# Nanobody design review: a Campylobacterales YlxR domain-containing protein

The target was a YlxR domain-containing protein from Campylobacterales.

Target sequence: MHKKTSNPTRMCINCKKRDFQKNLLRFQCSDKNVVQYSHNNGRSFYLCPECIKADHKKLLKTLSRQCKREIKLTDLEKIVYG

Starting nanobody, numbered sequentially along the chain: EVQLQASGGGFVQPGGSLRLSCAASGAISNILASGWFRQAPGKEREFVSAISGGKKPPHYYADSVKGRFTISRDNSKNTVYLQMNSLRAEDTATYYCAWNIFYGGGRFRTYWGQGTQVTVSS

A model of the two together, with the target as the first chain:
């Protein structure tokens, strides 16, 4: 049997590296904030765990462009901790 | 399942110091961040400090504690610490530790300890 199980790949919007979707963190812009993706039909984006763990200067700029508003460190803390 | 044990609270006079510890046990993998929050009676829980996962982790502090508190982590003991210096009455609160852990599939969870009381009073 030559059937291949598909494992979708996605790109981390911060570092641009591709990985399997299961290895990435999934978020969405909810009006004026970045939130963890929930089970709905909203548009989403991905970040790798290493970009979350690293210095957040570049990440905050990336998120601000993605969500078209300034994302501050306090917003990121709410995203990570809820 | 991850379990967190926070300790190190107590009574201290203004200007004093305390060191909080938060030990994690259980199936711990791929830590995104570990941190401290506090809640005083009648107030909302507020962020105090966090340290990211990884090898050269960034450290984060609320403005109200910068210069007085220092967060650190000992990976060999799965423990995060909060060194609190120059304590003030307004630092009185129950301090909760939290660990944010990635499980794959786009999923992560925050685990919370039960808290440790810090009381700063004459």
């Amino acid at each position: 049997m030559h059937k291949k199980t598909s494992n979708p790949t996605r790109m981390c919007i911060n570092c641009k590296k591709r990985d399997f979707q299961k290895n990435l963190l999934r978020f969405q812009c909810s009006d004026k904030n970045v939130v963890q993706y929930s089970h709905n039909n909203g548009r989403s984006f991905y970040l790798c765990p290493e970009c979350i763990k690293a210095d957040h200067k570049k990440l905050l700029k990336t998120l601000s462009r993605q969500c078209k508003r300034e994302i501050k460190l306090t917003d990121l803390e709410k995203i990570v901790y809820g | 399942e991850v379990q967190l044990q926070a300790s190190g609270g107590g009574f201290v006079q203004p200007g004093g110091s305390l060191r909080l510890s938060c030990a994690a046990s259980g199936a711990i993998s791929n830590i995104l961040a570990s941190g401290w929050f506090r809640q005083a009676p009648g107030k909302e829980r507020e962020f105090v400090s966090a340290i990211s996962g990884g090898k050269k982790p960034p450290h984060y502090y609320a403005d109200s504690v910068k210069g007085r508190f220092t967060i650190s982590r000992d990976n060999s003991k799965n423990t995060v610490y909060l060194q609190m210096n120059s304590l003030r009455a307004e630092d009185t609160a129950t301090y909760y530790c939290a660990w944010n852990i990635f499980y794959g599939g786009g999923r992560f969870r925050t685990y919370w300890g039960q808290g440790t009381q810090v009381t700063v009073s004459s």

Every structure and every effect on binding described here was computed, not measured.

## I28T+F108M

The I28T+F108M design was predicted to improve binding and became the baseline. In the binder's CDR1, neither Ile28 nor Thr28 made lasting contact with the target. In CDR3, Met108 lay against target strand residues Leu25, Phe27 and Gln36, as Phe108 had, but lacked its backbone hydrogen bond to Gln36. Flexible methionine may have fitted this largely nonpolar patch better than a rigid ring, although neither swap was tested alone.

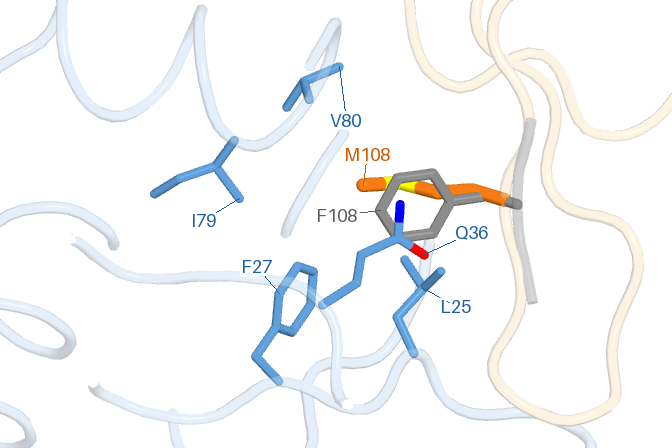
F108M beside target Leu25, Phe27 and Gln36, with the old side chain in gray, the new one in orange and target residues in blue. In every panel, a dashed line is a polar contact in that particular model; only those that persist from model to model count as bonds in the text.

## S34Y+G35D

The calculation strongly disfavored S34Y+G35D. In the baseline, both CDR1 residues formed backbone hydrogen bonds to target Tyr81. The variant could not be placed reliably, so its contacts were unknown. Added bulk and charge may have prevented the close approach those bonds needed.

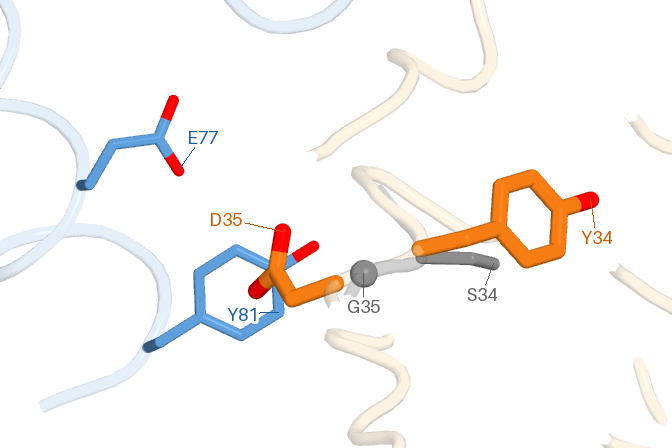
S34Y+G35D laid onto the baseline pose, near target Glu77 and Tyr81.

## G35S+S52E

Predicted affinity was far lower with G35S+S52E. Binder Gly35 had bonded through its backbone to target Tyr81, while Ser52 in CDR2 had rested against target Lys53. Again, no dependable model of the complex emerged. Both swaps enlarged small interface residues, making crowding a possible cause.

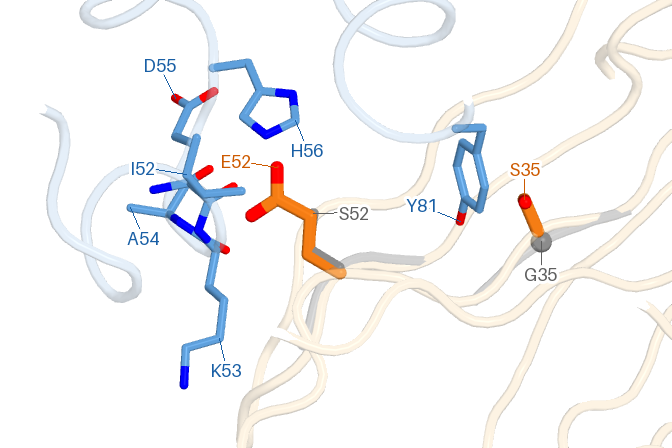
G35S+S52E superimposed on the baseline pose, with target Lys53, Asp55 and Tyr81.

## F102E

On its own, F102E was predicted to destabilize the complex. Phe102 in CDR3 had covered target Asn23, Leu25 and Pro49, and glutamate reached only the latter two. A hydrogen bond gained between binder Asn30 and target Lys53 did not compensate. Leucine and proline offer a carboxylate nothing in exchange for the water it sheds, which probably made the aromatic ring the better partner.

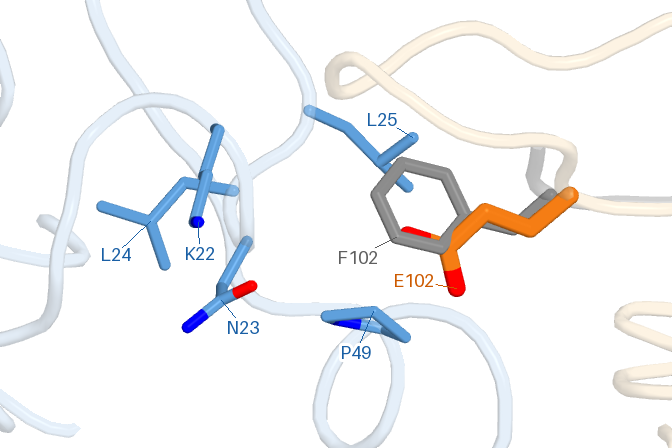
F102E against target Asn23, Leu25 and Pro49.

## A33Y+G53A+G54A

The A33Y+G53A+G54A design was expected to be a stronger binder, and all three swaps were carried forward. In CDR1, Ala33 had touched only target Tyr81. Tyr33 stretched across target Ile52, Lys53, His56 and Val80, hydrogen bonding to His56 and the Ile52 backbone. In the binder's CDR2, position 53 still only grazed target Lys53, while Ala54 settled against it.

Elsewhere, binder Gly106 and Met108 gained backbone hydrogen bonds to target Arg26 and Gln36, respectively, while binder Ser34 and Thr110 lost bonds to target Tyr81, and Gly105 to target Lys22. Tyrosine, combining a broad ring with a polar tip, plausibly contributed most, but its effect was not isolated.

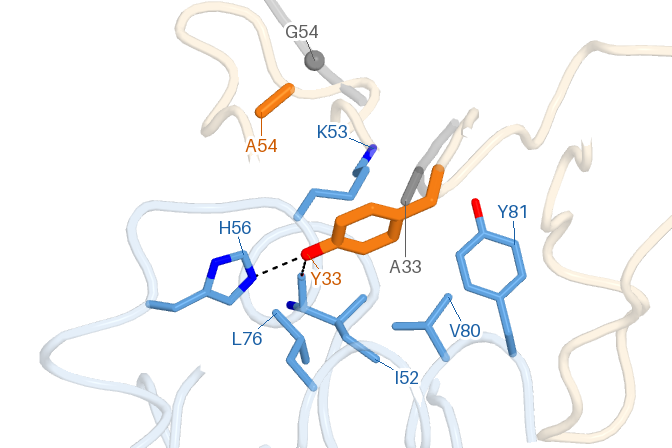
A33Y and G54A with target Ile52, Lys53, His56 and Val80.

## L32V+G35A+G105L

Together, L32V+G35A+G105L were predicted to impair binding severely. Shortening binder Leu32 to valine kept the contact with target Lys53 but gave up Pro49, and Ala35 lacked even glycine's faint contact with target Tyr81. In CDR3, Leu105 gained a backbone hydrogen bond to target Lys22, and Phe102 reached target Leu24. Poorer CDR1 packing may have outweighed these gains, though the contacts did not fully explain so large a drop.

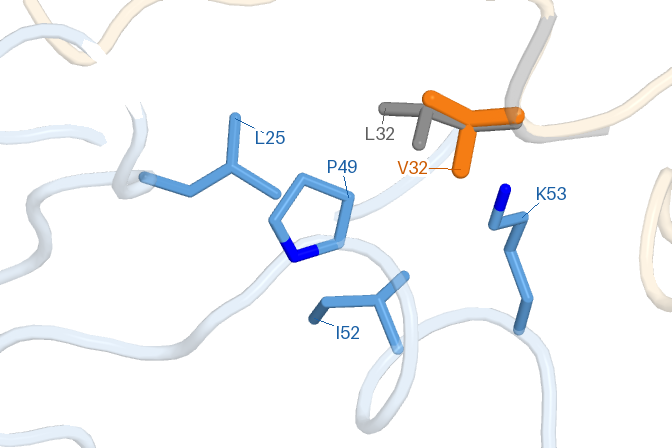
L32V near target Leu25, Pro49, Ile52 and Lys53.

## S52R+R107V

A much weaker binder was expected from S52R+R107V. Binder Ser52 had hydrogen bonded to the backbone of target Lys53, and binder Arg107 to that of target Tyr37 while lying along Gln36. The variant had no trustworthy placement. A long, positive arginine next to a lysine could have been unfavorable, as could valine's inability to form side-chain hydrogen bonds.

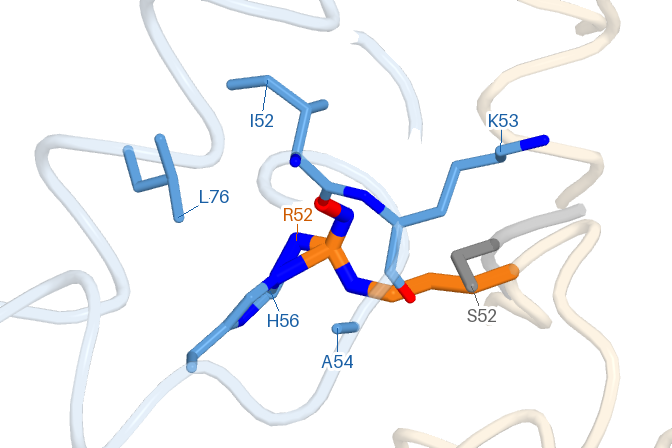
S52R with target Ile52, Lys53, Ala54 and His56.

## T110D

T110D left predicted affinity about the same and was not kept. Aspartate at this CDR3 position leaned on target Tyr81 as threonine had. Binder Asn100 picked up contact with Tyr81, while binder Tyr33 lost its packing against target His56. The site appeared to tolerate a negative charge without profiting from it.

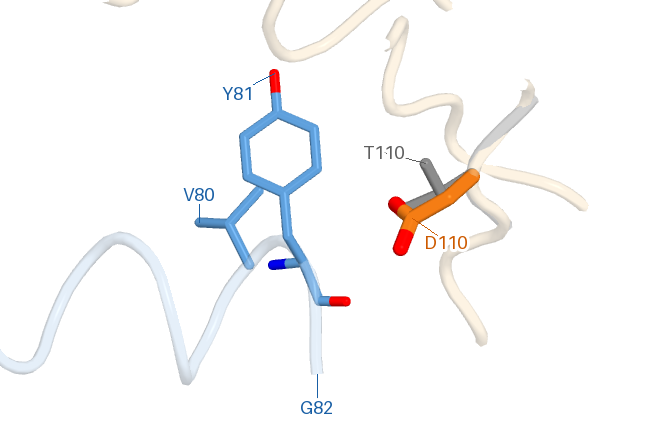
T110D beside target Val80, Tyr81 and Gly82.

## P58T

The calculation was essentially indifferent to P58T, so proline stayed. Pro58 in CDR2 had sat against target Ala54 and Asp55, whereas threonine only brushed target Lys53 and Ala54. Losing that packing at no clear cost suggested that it contributed little.

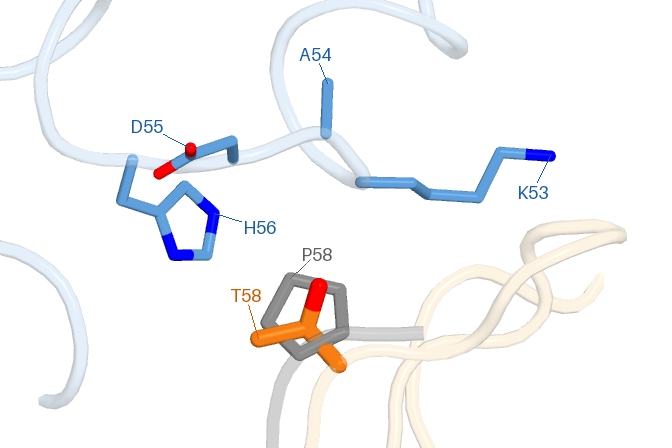
P58T near target Lys53, Ala54 and Asp55.

## Y33M+G35L+F102Y

Y33M+G35L+F102Y was disfavored by the calculation. Binder Met33 gave up tyrosine's hydrogen bonds and broad contact around target Ile52 and His56, lying instead against target Tyr81, as did binder Leu35. In CDR3, Tyr102 held target Leu25 and Pro49 but not Asn23, and Thr110 regained its bond to the Tyr81 backbone. Losing Tyr33 was the largest contact change and a plausible, unproven cause.

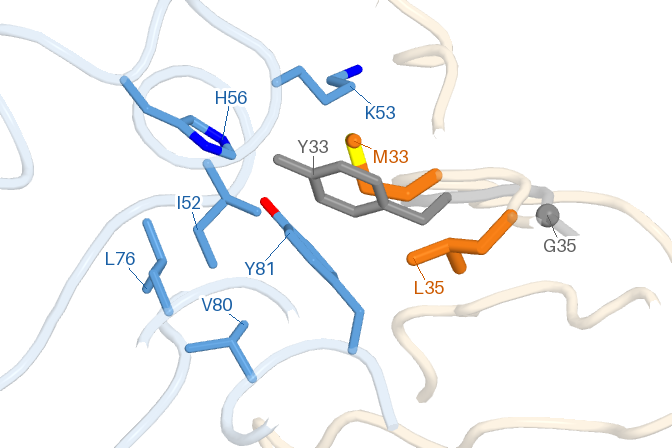
Y33M and G35L with target Ile52, His56, Val80 and Tyr81.

## N100S

The single swap N100S was predicted to stabilize the complex and entered the baseline. Ser100 in CDR3 preserved asparagine's hydrogen bond to the backbone of target Val80, and nestled against Tyr81 as well as Val80. Binder Thr110 gained a bond to the Tyr81 backbone, although binder Tyr33 lost packing with target His56. The smaller side chain may have let the end of the target's last helix seat more comfortably.

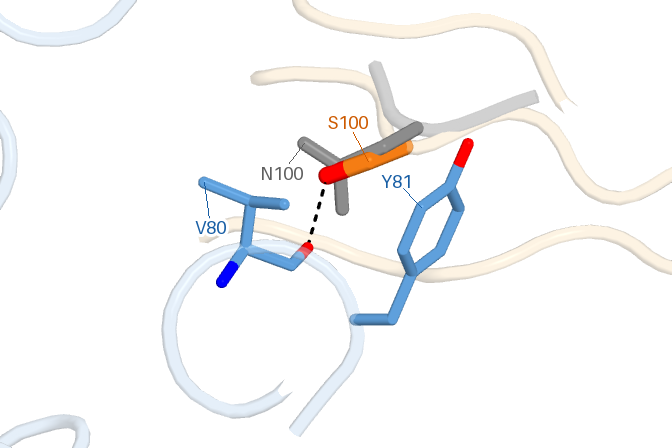
N100S beside target Val80 and Tyr81.

## Y33G+G35A+T110D

With Y33G+G35A+T110D, predicted affinity fell below that of the new baseline. Binder Gly33 lost tyrosine's contacts with target Ile52, Lys53 and Val80 and scarcely reached Tyr81. Binder Ala35 and Asp110 touched Tyr81 without their predecessors' hydrogen bonds to it, and binder Ala98 lost its bond too, though Ser34 gained one. Since T110D had been neutral on the previous baseline, the CDR1 swaps were the likelier cause.

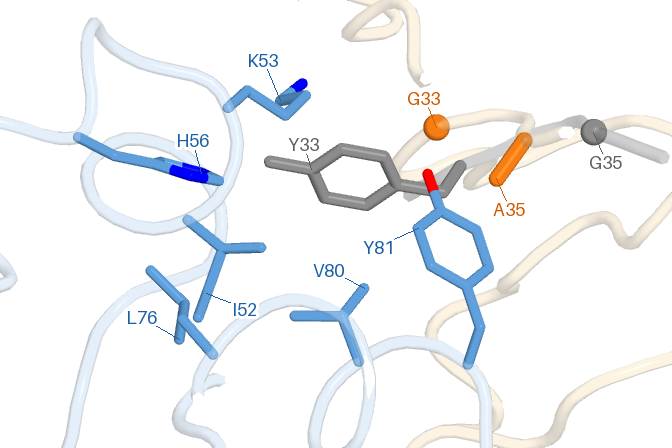
Y33G and G35A with target Ile52, Lys53, Val80 and Tyr81.

## Y33M+S100E+G106R

The Y33M+S100E+G106R design was predicted to destabilize the complex greatly. Binder Met33 retained target Val80 and Tyr81 but let go of Ile52 and Lys53, and binder Glu100 lacked serine's hydrogen bond to Val80. In CDR3, Arg106 traded glycine's backbone bond with target Arg26 for a hydrogen bond to target Gln21 and contact with Leu24. It also brought positive charge close to Arg26, so repulsion may have compounded the lost bonds.

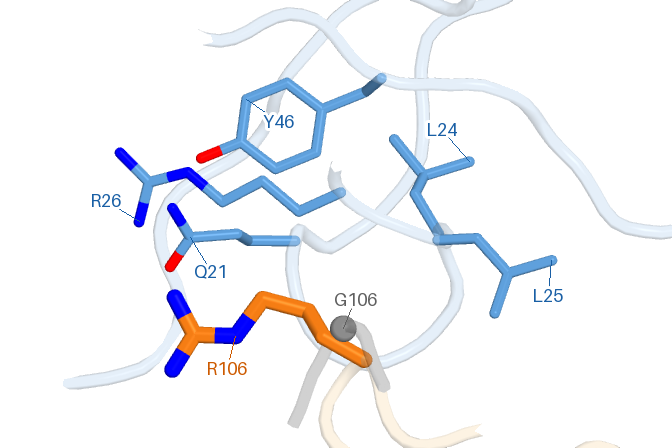
G106R among target Gln21, Leu24 and Arg26.

## G35L+G106F+M108L

G35L+G106F+M108L was expected to be a far weaker binder. Binder Leu35 pressed against target Tyr81 in place of glycine's backbone bond, and binder Ala98 lost both its bond and its packing there. In CDR3, Phe106 kept the backbone bond to target Arg26 and added packing with Leu25 and Arg26, while Leu108 no longer reached target Phe27. Crowding around Tyr81 and thinner coverage of the strands could both have contributed.

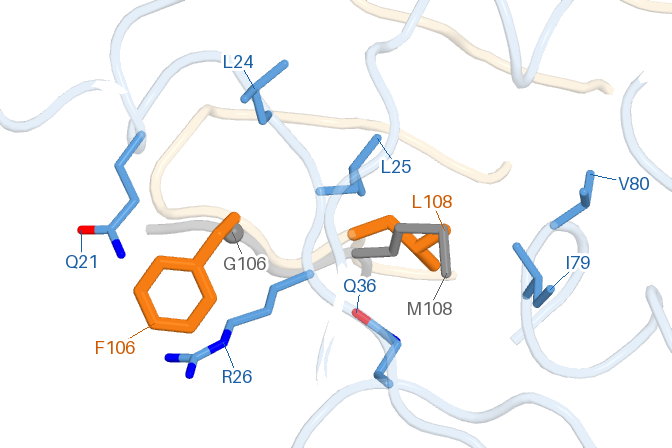
G106F and M108L with target Leu25, Arg26, Gln36 and Val80.

## A54P+F102L+R107S

Predicted affinity dropped sharply with A54P+F102L+R107S. Binder Pro54 maintained alanine's contact with target Lys53, but in CDR3 Leu102 lost target Asn23, and Ser107 lacked arginine's bond to the target Tyr37 backbone. CDR1 loosened as well, with Leu32 leaving target Leu25 and Pro49, and Tyr33 leaving Lys53. The losses were too scattered to assign to one swap.

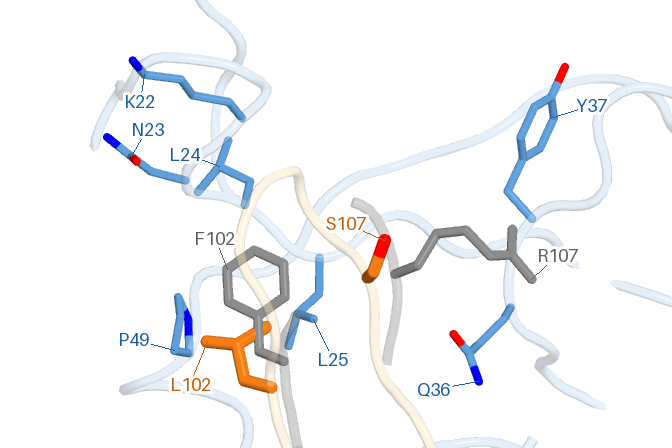
F102L and R107S near target Asn23, Leu25, Tyr37 and Pro49.

## Y33S+P58T

Y33S+P58T was predicted to impair binding. Binder Ser33 hydrogen bonded to target Tyr81 but fell short of Ile52, Lys53 and Val80, while binder position 58 remained at the fringe of the interface. Because P58T alone had been neutral earlier, this was the clearest sign that position 33 needed tyrosine's size and reach, and that a hydroxyl was not enough.

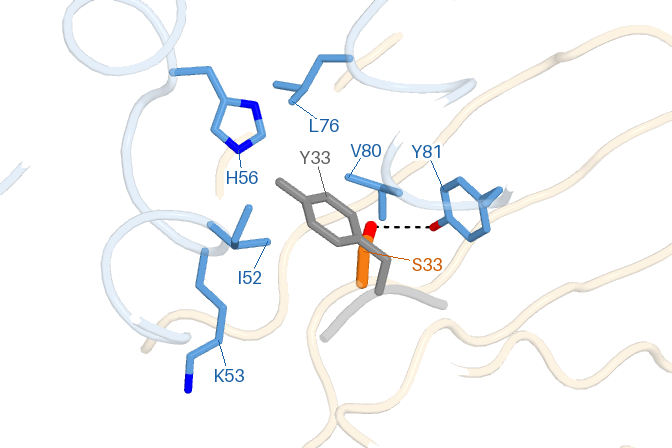
Y33S with target Ile52, Lys53, Val80 and Tyr81.

## Y33L+F102H+R107E

The calculation heavily disfavored Y33L+F102H+R107E. Of tyrosine's partners, binder Leu33 kept only target Val80. In CDR3, Glu107 reversed the charge and lost the bond to target Tyr37. His102 met the same target residues as phenylalanine, though its more polar ring may have suited Leu25 and Pro49 less well. Weakening CDR1 and CDR3 at once could account for the size of the effect.

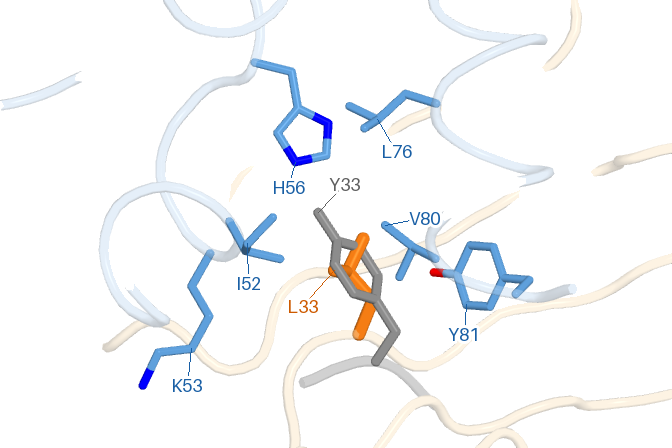
Y33L near target Ile52, Lys53 and Val80.

## L32I+S52E+G106D

For L32I+S52E+G106D, predicted affinity was much lower, and the nanobody shifted on the target. Binder Glu52 replaced serine's hydrogen bond with a salt bridge to target Lys53, but came close to the like-charged target Glu50. Binder Ile32 lost Lys53, while Asp106 kept the backbone bond to target Arg26. In the new position, binder Tyr33 and Gly35 lost their bonds to target Ile52 and Tyr81. The salt bridge apparently could not repay this disruption.

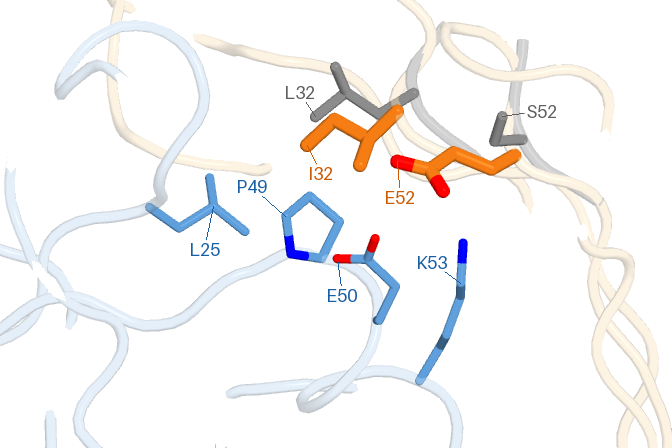
L32I and S52E with target Leu25, Pro49, Glu50 and Lys53, the baseline binder laid onto the new pose.

## S100V

S100V made no appreciable difference to predicted binding, and serine was retained. Binder Val100 stayed against target Val80 and Tyr81 but could not form serine's hydrogen bond, and binder Met108 gained contact with target Ile52. Nonpolar packing may have offset the missing bond. Asparagine had made that bond yet fared worse than serine, so a short side chain seemed to matter more than polarity.

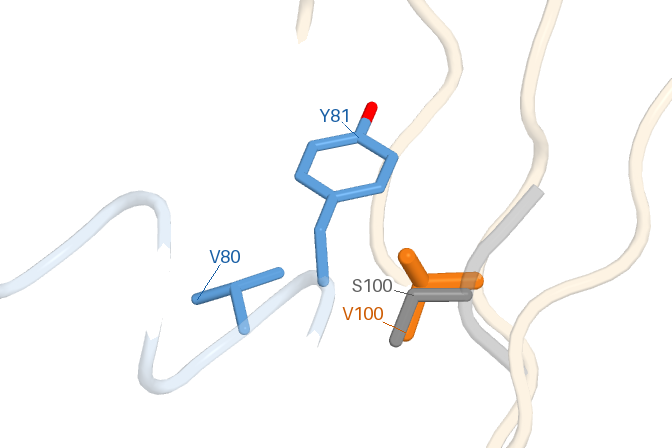
S100V beside target Val80 and Tyr81.

## The resulting design: I28T+A33Y+G53A+G54A+N100S+F108M

The best design overall carried I28T+A33Y+G53A+G54A+N100S+F108M. It was expected to be a far stronger binder than the starting nanobody, and its interface was modelled with confidence.

Final sequence: EVQLQASGGGFVQPGGSLRLSCAASGATSNILYSGWFRQAPGKEREFVSAISAAKKPPHYYADSVKGRFTISRDNSKNTVYLQMNSLRAEDTATYYCAWSIFYGGGRMRTYWGQGTQVTVSS

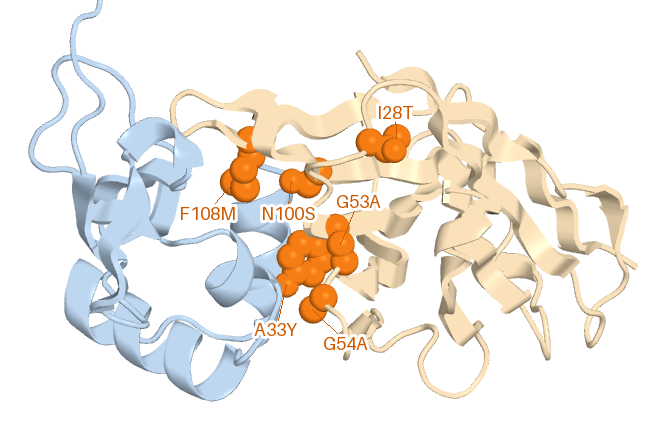
The whole final complex, with the target in pale blue, the binder in pale orange and side chains that differ from the start as orange spheres.

## What this target wants from a binder

The predictions favored tyrosine at binder position 33, spanning target Ile52, Lys53, Val80 and Tyr81 and bonding to the Ile52 backbone. Every design that replaced it lost predicted affinity, though each carried other swaps. Around target Val80 and Tyr81, they favored small binder residues: glycine at 35 and serine or valine at 100. Binder Ala98, Thr110 and framework Phe37 completed that site, while framework Phe47 and Tyr60, never varied, met the target helices nearby.

On the target's Leu25, Phe27 and Pro49 surface, the preferred binder side chains were hydrophobic: Leu32, Phe102 and Met108. Binder Ser52, Gly106 and Arg107 added hydrogen bonds to the target backbone and appeared worth preserving.

The calculations argued against a negative charge at binder position 102 and, on the evidence of combined swaps only, against enlarging Gly35 or Gly106, putting a long charged residue at 52, or replacing Leu32 or Arg107. Threonine at 58 and aspartate at 110 were each tolerated, but brought no predicted gain.